Student: The target is Fas apoptotic inhibitory molecule 1 from Oikopleura dioica: MSEIKWVVPMSSGNHVIEFSHGTTTGSRLIKVDGKEVVRQDWMFRLVGEETFTVGPKKVPARLKIEAVGGVTYSYKLYLKEKLLEKYVREAAKNMLIWKVILPSGFKQRIAIEKDTLDIWVGNEKIEAESGFTDNGSEQLFVLEGKQFQILVFTSGKRHEGIIHQLIYDGELCVPQDP

The starting minibinder is: MKEYKYDGLTVKKLEKDEDGYVIIEYEDKDGEEKEIKYRASKDRPNISSQDFKKIVKILLLFYIDLNQ

Predicted starting complex, target first:
């Protein structure tokens, strides 16, 4: 019995993929965020591929099972046909993540997708009150009675690029490292 | 004016008038001609969330081009 776990960071949060492989029976069990998405109790073929989706955006995933020798196997996870490590590196360039402490004490993950400007609070894409500023945009929303503001703007200097900021209760939030 | 396009939306006209209003004429992804007029940081123009985000992407590119 082989077991492996992957953590896939997405705009909607960290998604956990768990795989159990019966190396003698050919059984396969894949869970995404604790939910069974693939179950095969017996497989004549011990190697092959399984396809499924991950997260609320239903990102296509493919798990490849390969023999390395004897009863030793290699397990590779692809997302949108990219090896997981490549997918994660490329996705990280398009996401900015903050973690803030709400009045309740809850540690809230907030993310923006740089390409769409979509805002995710936890695993939920939210609707914000939007406006244009002199050099970009603002999006406003409320959590636990506190106003949050996401600013997306440029200084006009090419080397500074597009700047994304979260302001929570008047304070500039420091983003989480990629 | 150079036409700017993002994700099916095309900005056809981008001007600022004497009173500081920004005027944007655009065609949405369905081919509908639309216009918004606003003062930055003062007005909330009547625009869909999707169109807003696309126009923001266009404006950011436009601002970078102007400051080359």
């Amino acid at each position: 019995m082989s077991e492996i776990k992957w953590v896939v960071p997405m705009s909607s949060g960290n998604h956990v993929i768990e795989f159990s492989h019966g190396t003698t029976t050919g059984s396969r069990l894949i869970k995404v965020d604790g939910k069974e998405v693939v179950r095969q109790d017996w497989m004549f073929r011990l190697v092959g591929e399984e396809t499924f989706t991950v997260g609320p955006k239903k990102v296509p995933a493919r798990l490849k099972i390969e023999a390395v020798g004897g009863v030793t196997y290699s397990y590779k996870l692809y997302l949108k046909e990219k090896l997981l490590e490549k997918y994660v590196r490329e996705a990280a360039k398009n996401m900015l993540i903050w973690k803030v402490i709400l009045p309740s004490g809850f540690k809230q993950r907030i993310a923006i997708e740089k390409d769409t400007l979509d805002i995710w609070v936890g695993n939920e894409k939210i609707e914000a009150e939007s406006g244009f500023t002199d050099n970009g945009s603002e999006q406003l929303f409320v959590l636990e009675g506190k106003q949050f503001q996401i600013l997306v703007f440029t200084s006009g200097k090419r080397h500074e690029g597009i700047i994304h900021q979260l302001i929570y209760d008047g304070e500039l939030c420091v983003p989480q490292d990629p | 004016m150079k036409e700017y396009k993002y994700d099916g939306l095309t900005v056809k006209k981008l001007e600022k008038d004497e009173d500081g209003y920004v005027i944007i004429e655009y065609e949405d992804k369905d081919g509908e001609e639309k216009e918004i007029k606003y003062r930055a940081s003062k007005d909330r123009p009547n625009i869909s969330s999707q169109d807003f985000k696309k126009i923001v992407k266009i404006l950011l590119l436009f601002y970078i081009d102007l400051n080359q």

Where do they meet?

Tutor: Target residues here are numbered above 100, and binder residues run up to 68. The target's F132 is surrounded by the binder's I36, Y38, P45, F52, I55, V56 and L59, and pairs its backbone with S41. Nearby, R44 forms salt bridges with E129 and E138, while the binder's helix also covers L117 and T154. All structures and outcomes here come from computation, not from an assay.

Student: Does the first trial, I64Y, gain or lose affinity?

Tutor: It loses predicted affinity, so the parent sequence, our best so far, stays. I64 on the helix only grazes T154, R158 and I162. Tyrosine rests against R158, G161 and I162 and hydrogen-bonds to the G161 backbone, so the contacts don't explain the loss.

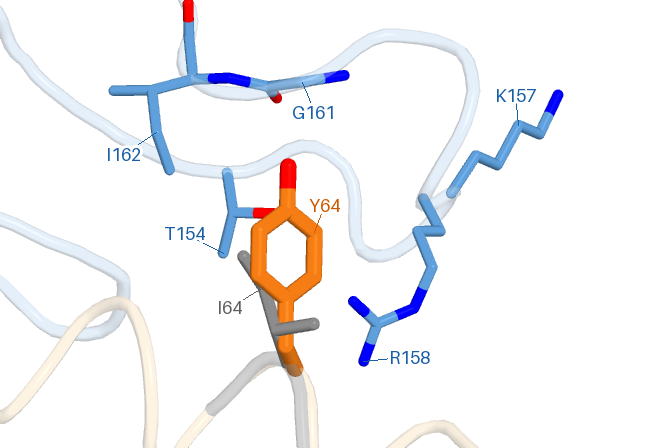
I64Y near R158, G161 and I162, with the old side chain gray, the new one orange and target residues blue. These views use one predicted model apiece and draw its polar contacts as dashes; the text counts only contacts that most of the models share.

Student: Does V56T retain less affinity than the parent sequence?

Tutor: No, it is predicted to hold more, and it is carried forward. Valine touches L117, F132 and S137. The similarly sized threonine gives up F132 but adds a hydrogen bond to S137, suggesting that a hydroxyl suits this partly polar spot.

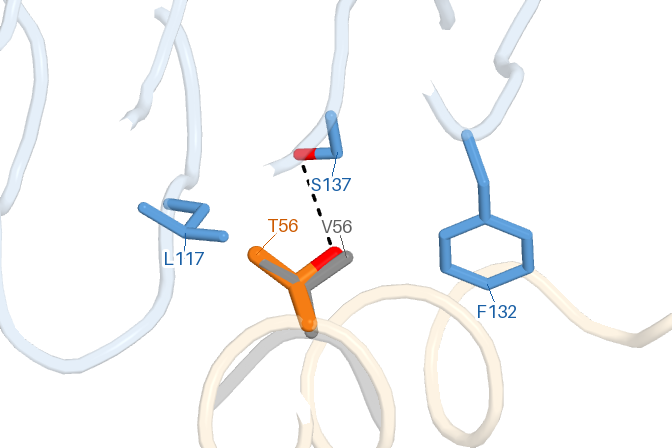
V56T beside the target's L117, F132 and S137.

Student: What's the binding outcome of A40K, L59Y and Y63L together?

Tutor: A large predicted reduction, so they are dropped. In the loop, lysine loses alanine's packing against T133 and D134. On the helix, L63 loses tyrosine's hydrogen bond to the D134 backbone, although Y59 keeps F132 and bonds to the T133 and D134 backbones. The larger residues may crowd this target loop, but no substitution is isolated.

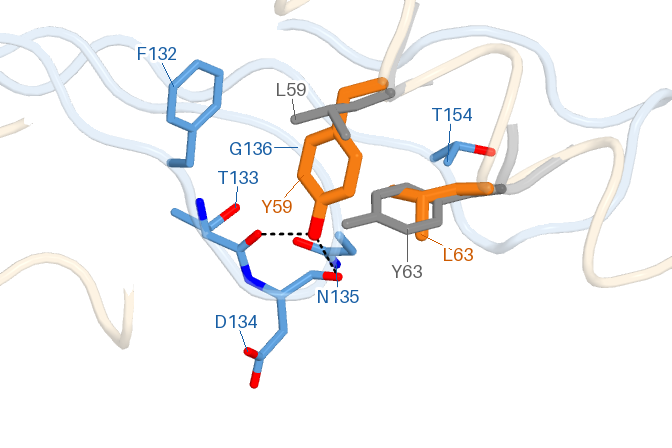
Y63L and L59Y with target residues F132 to G136 and T154.

Student: With I64T, N67H and Q68E, does the binder hold on as well as before?

Tutor: Yes, about as well in the model, and the parent sequence stays. T64 hydrogen-bonds to T154 where isoleucine packs, H67 keeps asparagine's contact with G156, and E68 loses a glancing touch on R158. The binder's tail end seems fairly tolerant.

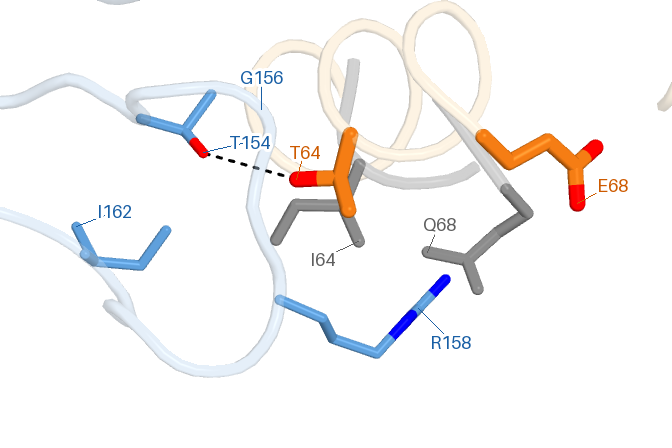
I64T and Q68E near the target's T154, G156 and R158.

Student: Does Y6F with K57E outperform the parent sequence?

Tutor: No, it is predicted to underperform and is set aside. Without its hydroxyl, position 6 on the first strand cannot bond to the D115 backbone. E57 loses lysine's bond to the K114 backbone and its packing against D115 and L117. An acid may be unwelcome near D115, though either substitution could be responsible.

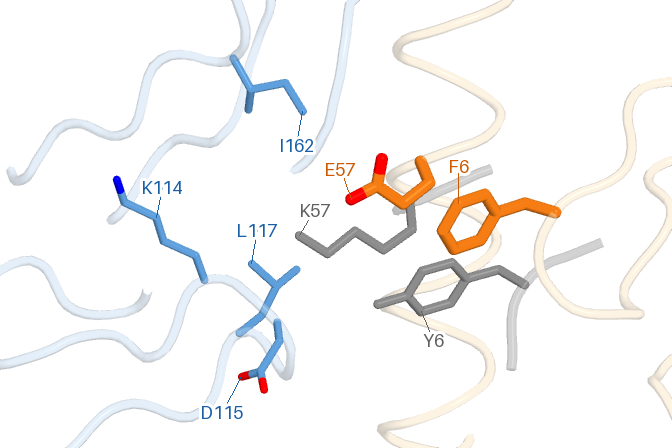
K57E and Y6F with the target's K114, D115 and L117.

Student: Identify the impact of Y38F, P45A and L59A on binding strength.

Tutor: Predicted strength decreases sharply, and none is kept. All three original residues touch F132, from a strand, a loop and the helix. The variant cannot be placed reliably, so I can only infer that the two alanines leave that ring poorly enclosed.

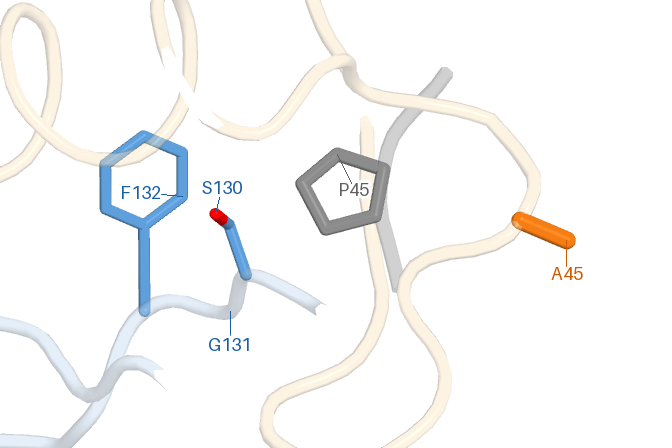
P45A laid onto the earlier design's pose, beside the target's S130, G131 and F132.

Student: Tell me whether S41D with R44E gains or loses affinity.

Tutor: It loses a great deal of predicted affinity and is discarded. Position 41 no longer pairs with the F132 backbone. E44 bonds to the S130 backbone but forfeits arginine's salt bridges to E129 and E138. This acidic stretch probably repels the added acids.

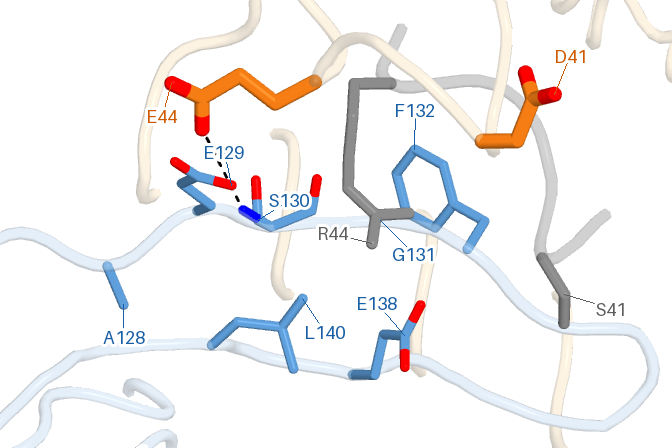
R44E and S41D with the target's E129, F132 and E138.

Student: Does the variant with R44D, K53R and I64V retain less affinity?

Tutor: Yes, far less by prediction, so the parent sequence stands. There, R44 pairs with E129 and E138, K53 pairs with D118, and I64 touches T154. The variant has no trustworthy placement. Another charge reversal at 44 is a plausible cause, though again it comes with other substitutions.

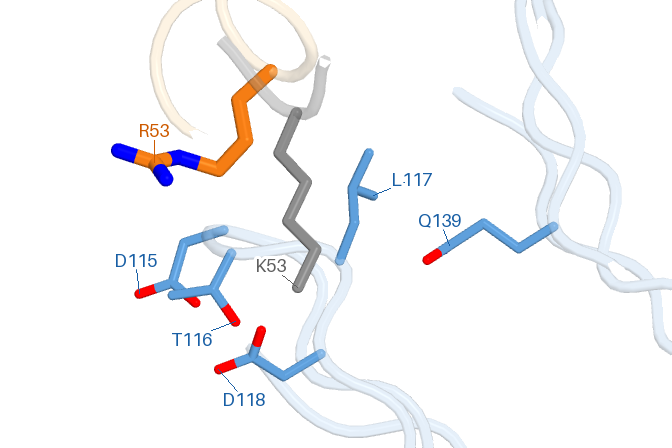
K53R near the target's L117 and D118.

Student: What's the outcome of S41Q, F52E and T56M?

Tutor: A large reduction in expected binding, and nothing carries forward. The model finds no dependable arrangement, so the new contacts are unknown. Glutamate replaces a ring lying across S130, G131, F132, S137 and Q139, and methionine lacks the hydroxyl that bonds to S137. Either could hurt, as could disturbing the backbone pairing at 41.

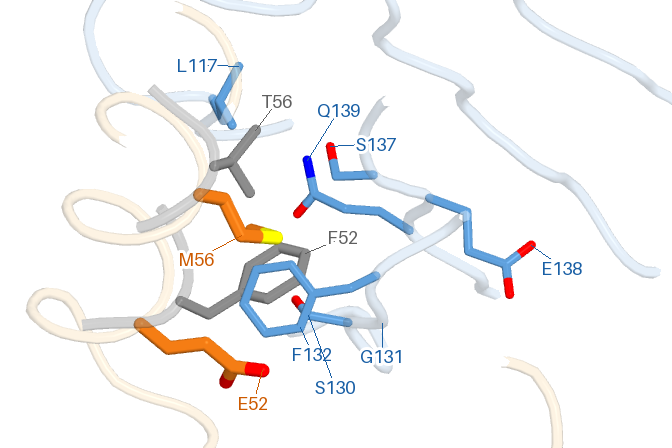
T56M and F52E with the target's L117, F132 and S137.

Student: Does A40P with K57L still hold onto the target as well?

Tutor: Yes, and even better in the prediction, so both join the parent sequence. Proline keeps alanine's contacts with T133 and D134, while leucine stays against L117 but gives up K114 and D115. Proline may stiffen the loop, and leucine may suit its nonpolar neighbor, but the credit can't be divided.

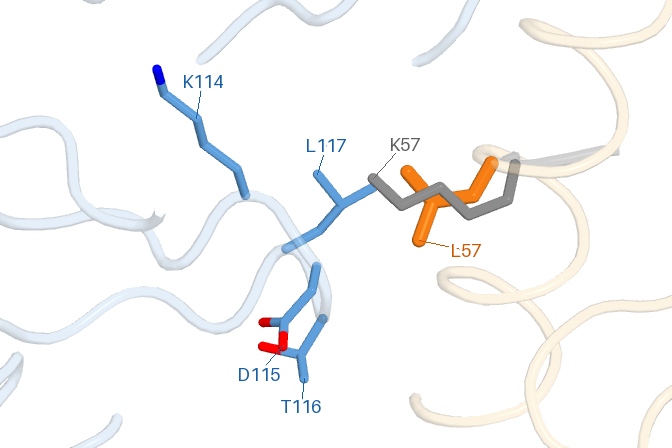
K57L beside target residues K114 to L117.

Student: Does P45F with Y63N outperform the parent sequence?

Tutor: No, it underperforms by a wide computed margin and is dropped. F45 touches F132 as proline does, but P40 loses T133. N63 only brushes T154 and G156, whereas tyrosine rests on N135 and T154. A reshaped loop or thinner helix packing could be responsible.

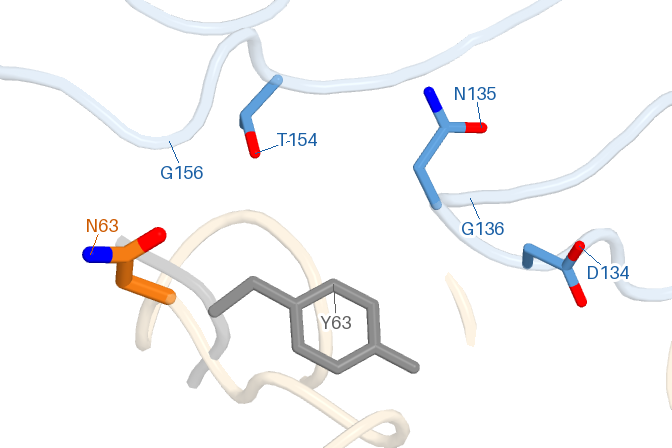
Y63N near the target's N135, T154 and G156.

Student: Identify the impact of L60F.

Tutor: Modelled binding strength decreases, so leucine stays. It sits against V152, F153, T154 and I162. Phenylalanine keeps these and adds G136, but N67 loses G156. Perhaps the larger ring nudges the helix end away.

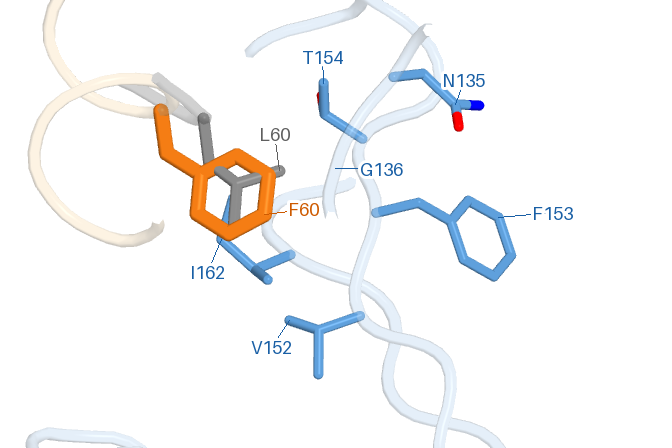
L60F against the target's V152, F153, T154 and I162.

Student: Does S41T with F52Q gain or lose affinity?

Tutor: It loses predicted affinity and isn't kept. T41 preserves the backbone pairing with F132, while Q52 retains S130 and F132 but loses G131, S137 and Q139. That points toward the missing ring, without isolating it.

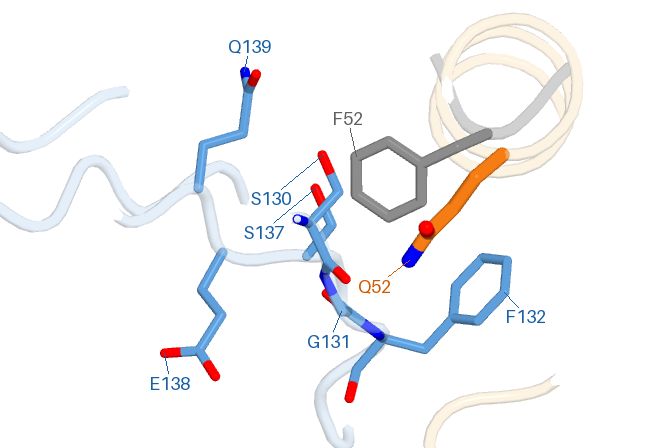
F52Q with the target's S130, F132, S137 and Q139.

Student: Does Y63I retain less affinity than the parent sequence?

Tutor: No, it is expected to retain about the same, and the parent sequence is unchanged. Isoleucine rests against N135 and T154 just as tyrosine does, so an aromatic ring seems unnecessary here.

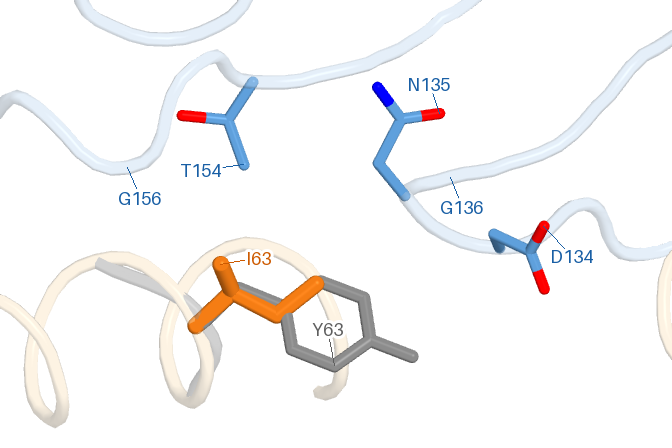
Y63I beside the target's N135 and T154.

Student: What's the binding outcome of S41N, L61E and Y63I?

Tutor: A predicted improvement, and all three are kept. N41 preserves the F132 backbone pairing, touches T133 and hydrogen-bonds to D134. L61 has no lasting contact, but E61 forms a salt bridge with R158. I63 keeps N135 and T154. Since Y63I alone changes little, the new polar contacts probably supply the gain.

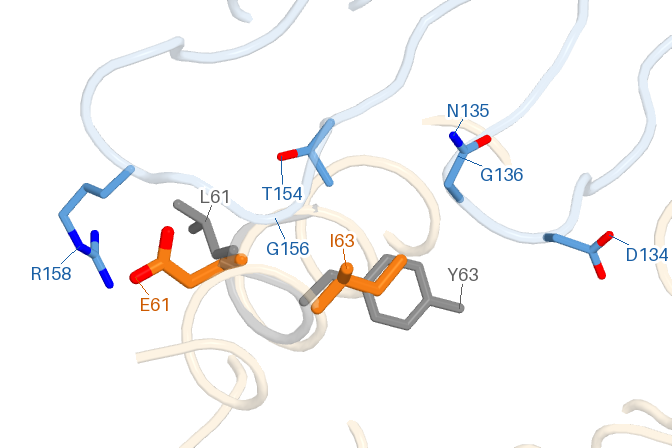
Y63I and L61E with the target's N135, T154 and R158.

Student: Which design is best overall?

Tutor: The one carrying A40P, S41N, V56T, K57L, L61E and Y63I, predicted to bind far better than the start: MKEYKYDGLTVKKLEKDEDGYVIIEYEDKDGEEKEIKYRPNKDRPNISSQDFKKITLILLEFIIDLNQ

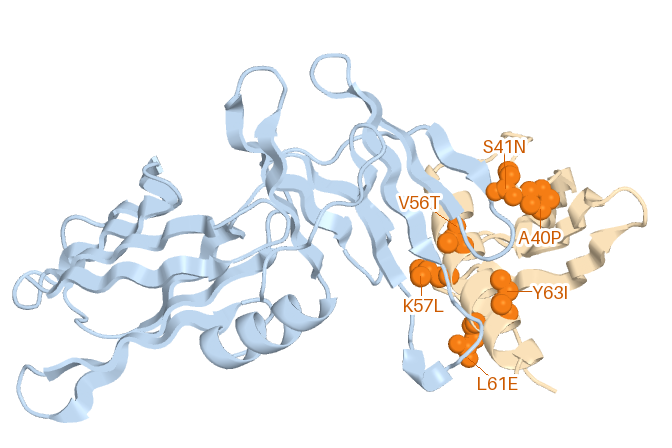
The final complex, with the target pale blue, the binder pale orange and side chains that differ from the start as orange spheres.

Student: What does this target want from a binder?

Tutor: The predictions favor a nonpolar enclosure for the target's F132, built from I36, Y38, P45, I47, F52, I55 and L59. Along the helix, they favor threonine at 56 for S137, leucine at 60, and isoleucine or tyrosine at 63. Proline at 40 and leucine at 57 are favored as a pair.

Around that core, they favor matching polar partners: N41 for D134, R44 for E129 and E138, K53 for D118, and E61 for R158. They disfavor phenylalanine at 60 and tyrosine at 64. With less certainty, because those substitutions come in groups, they also disfavor acids at 41, 44, 52 or 57 and smaller side chains around F132.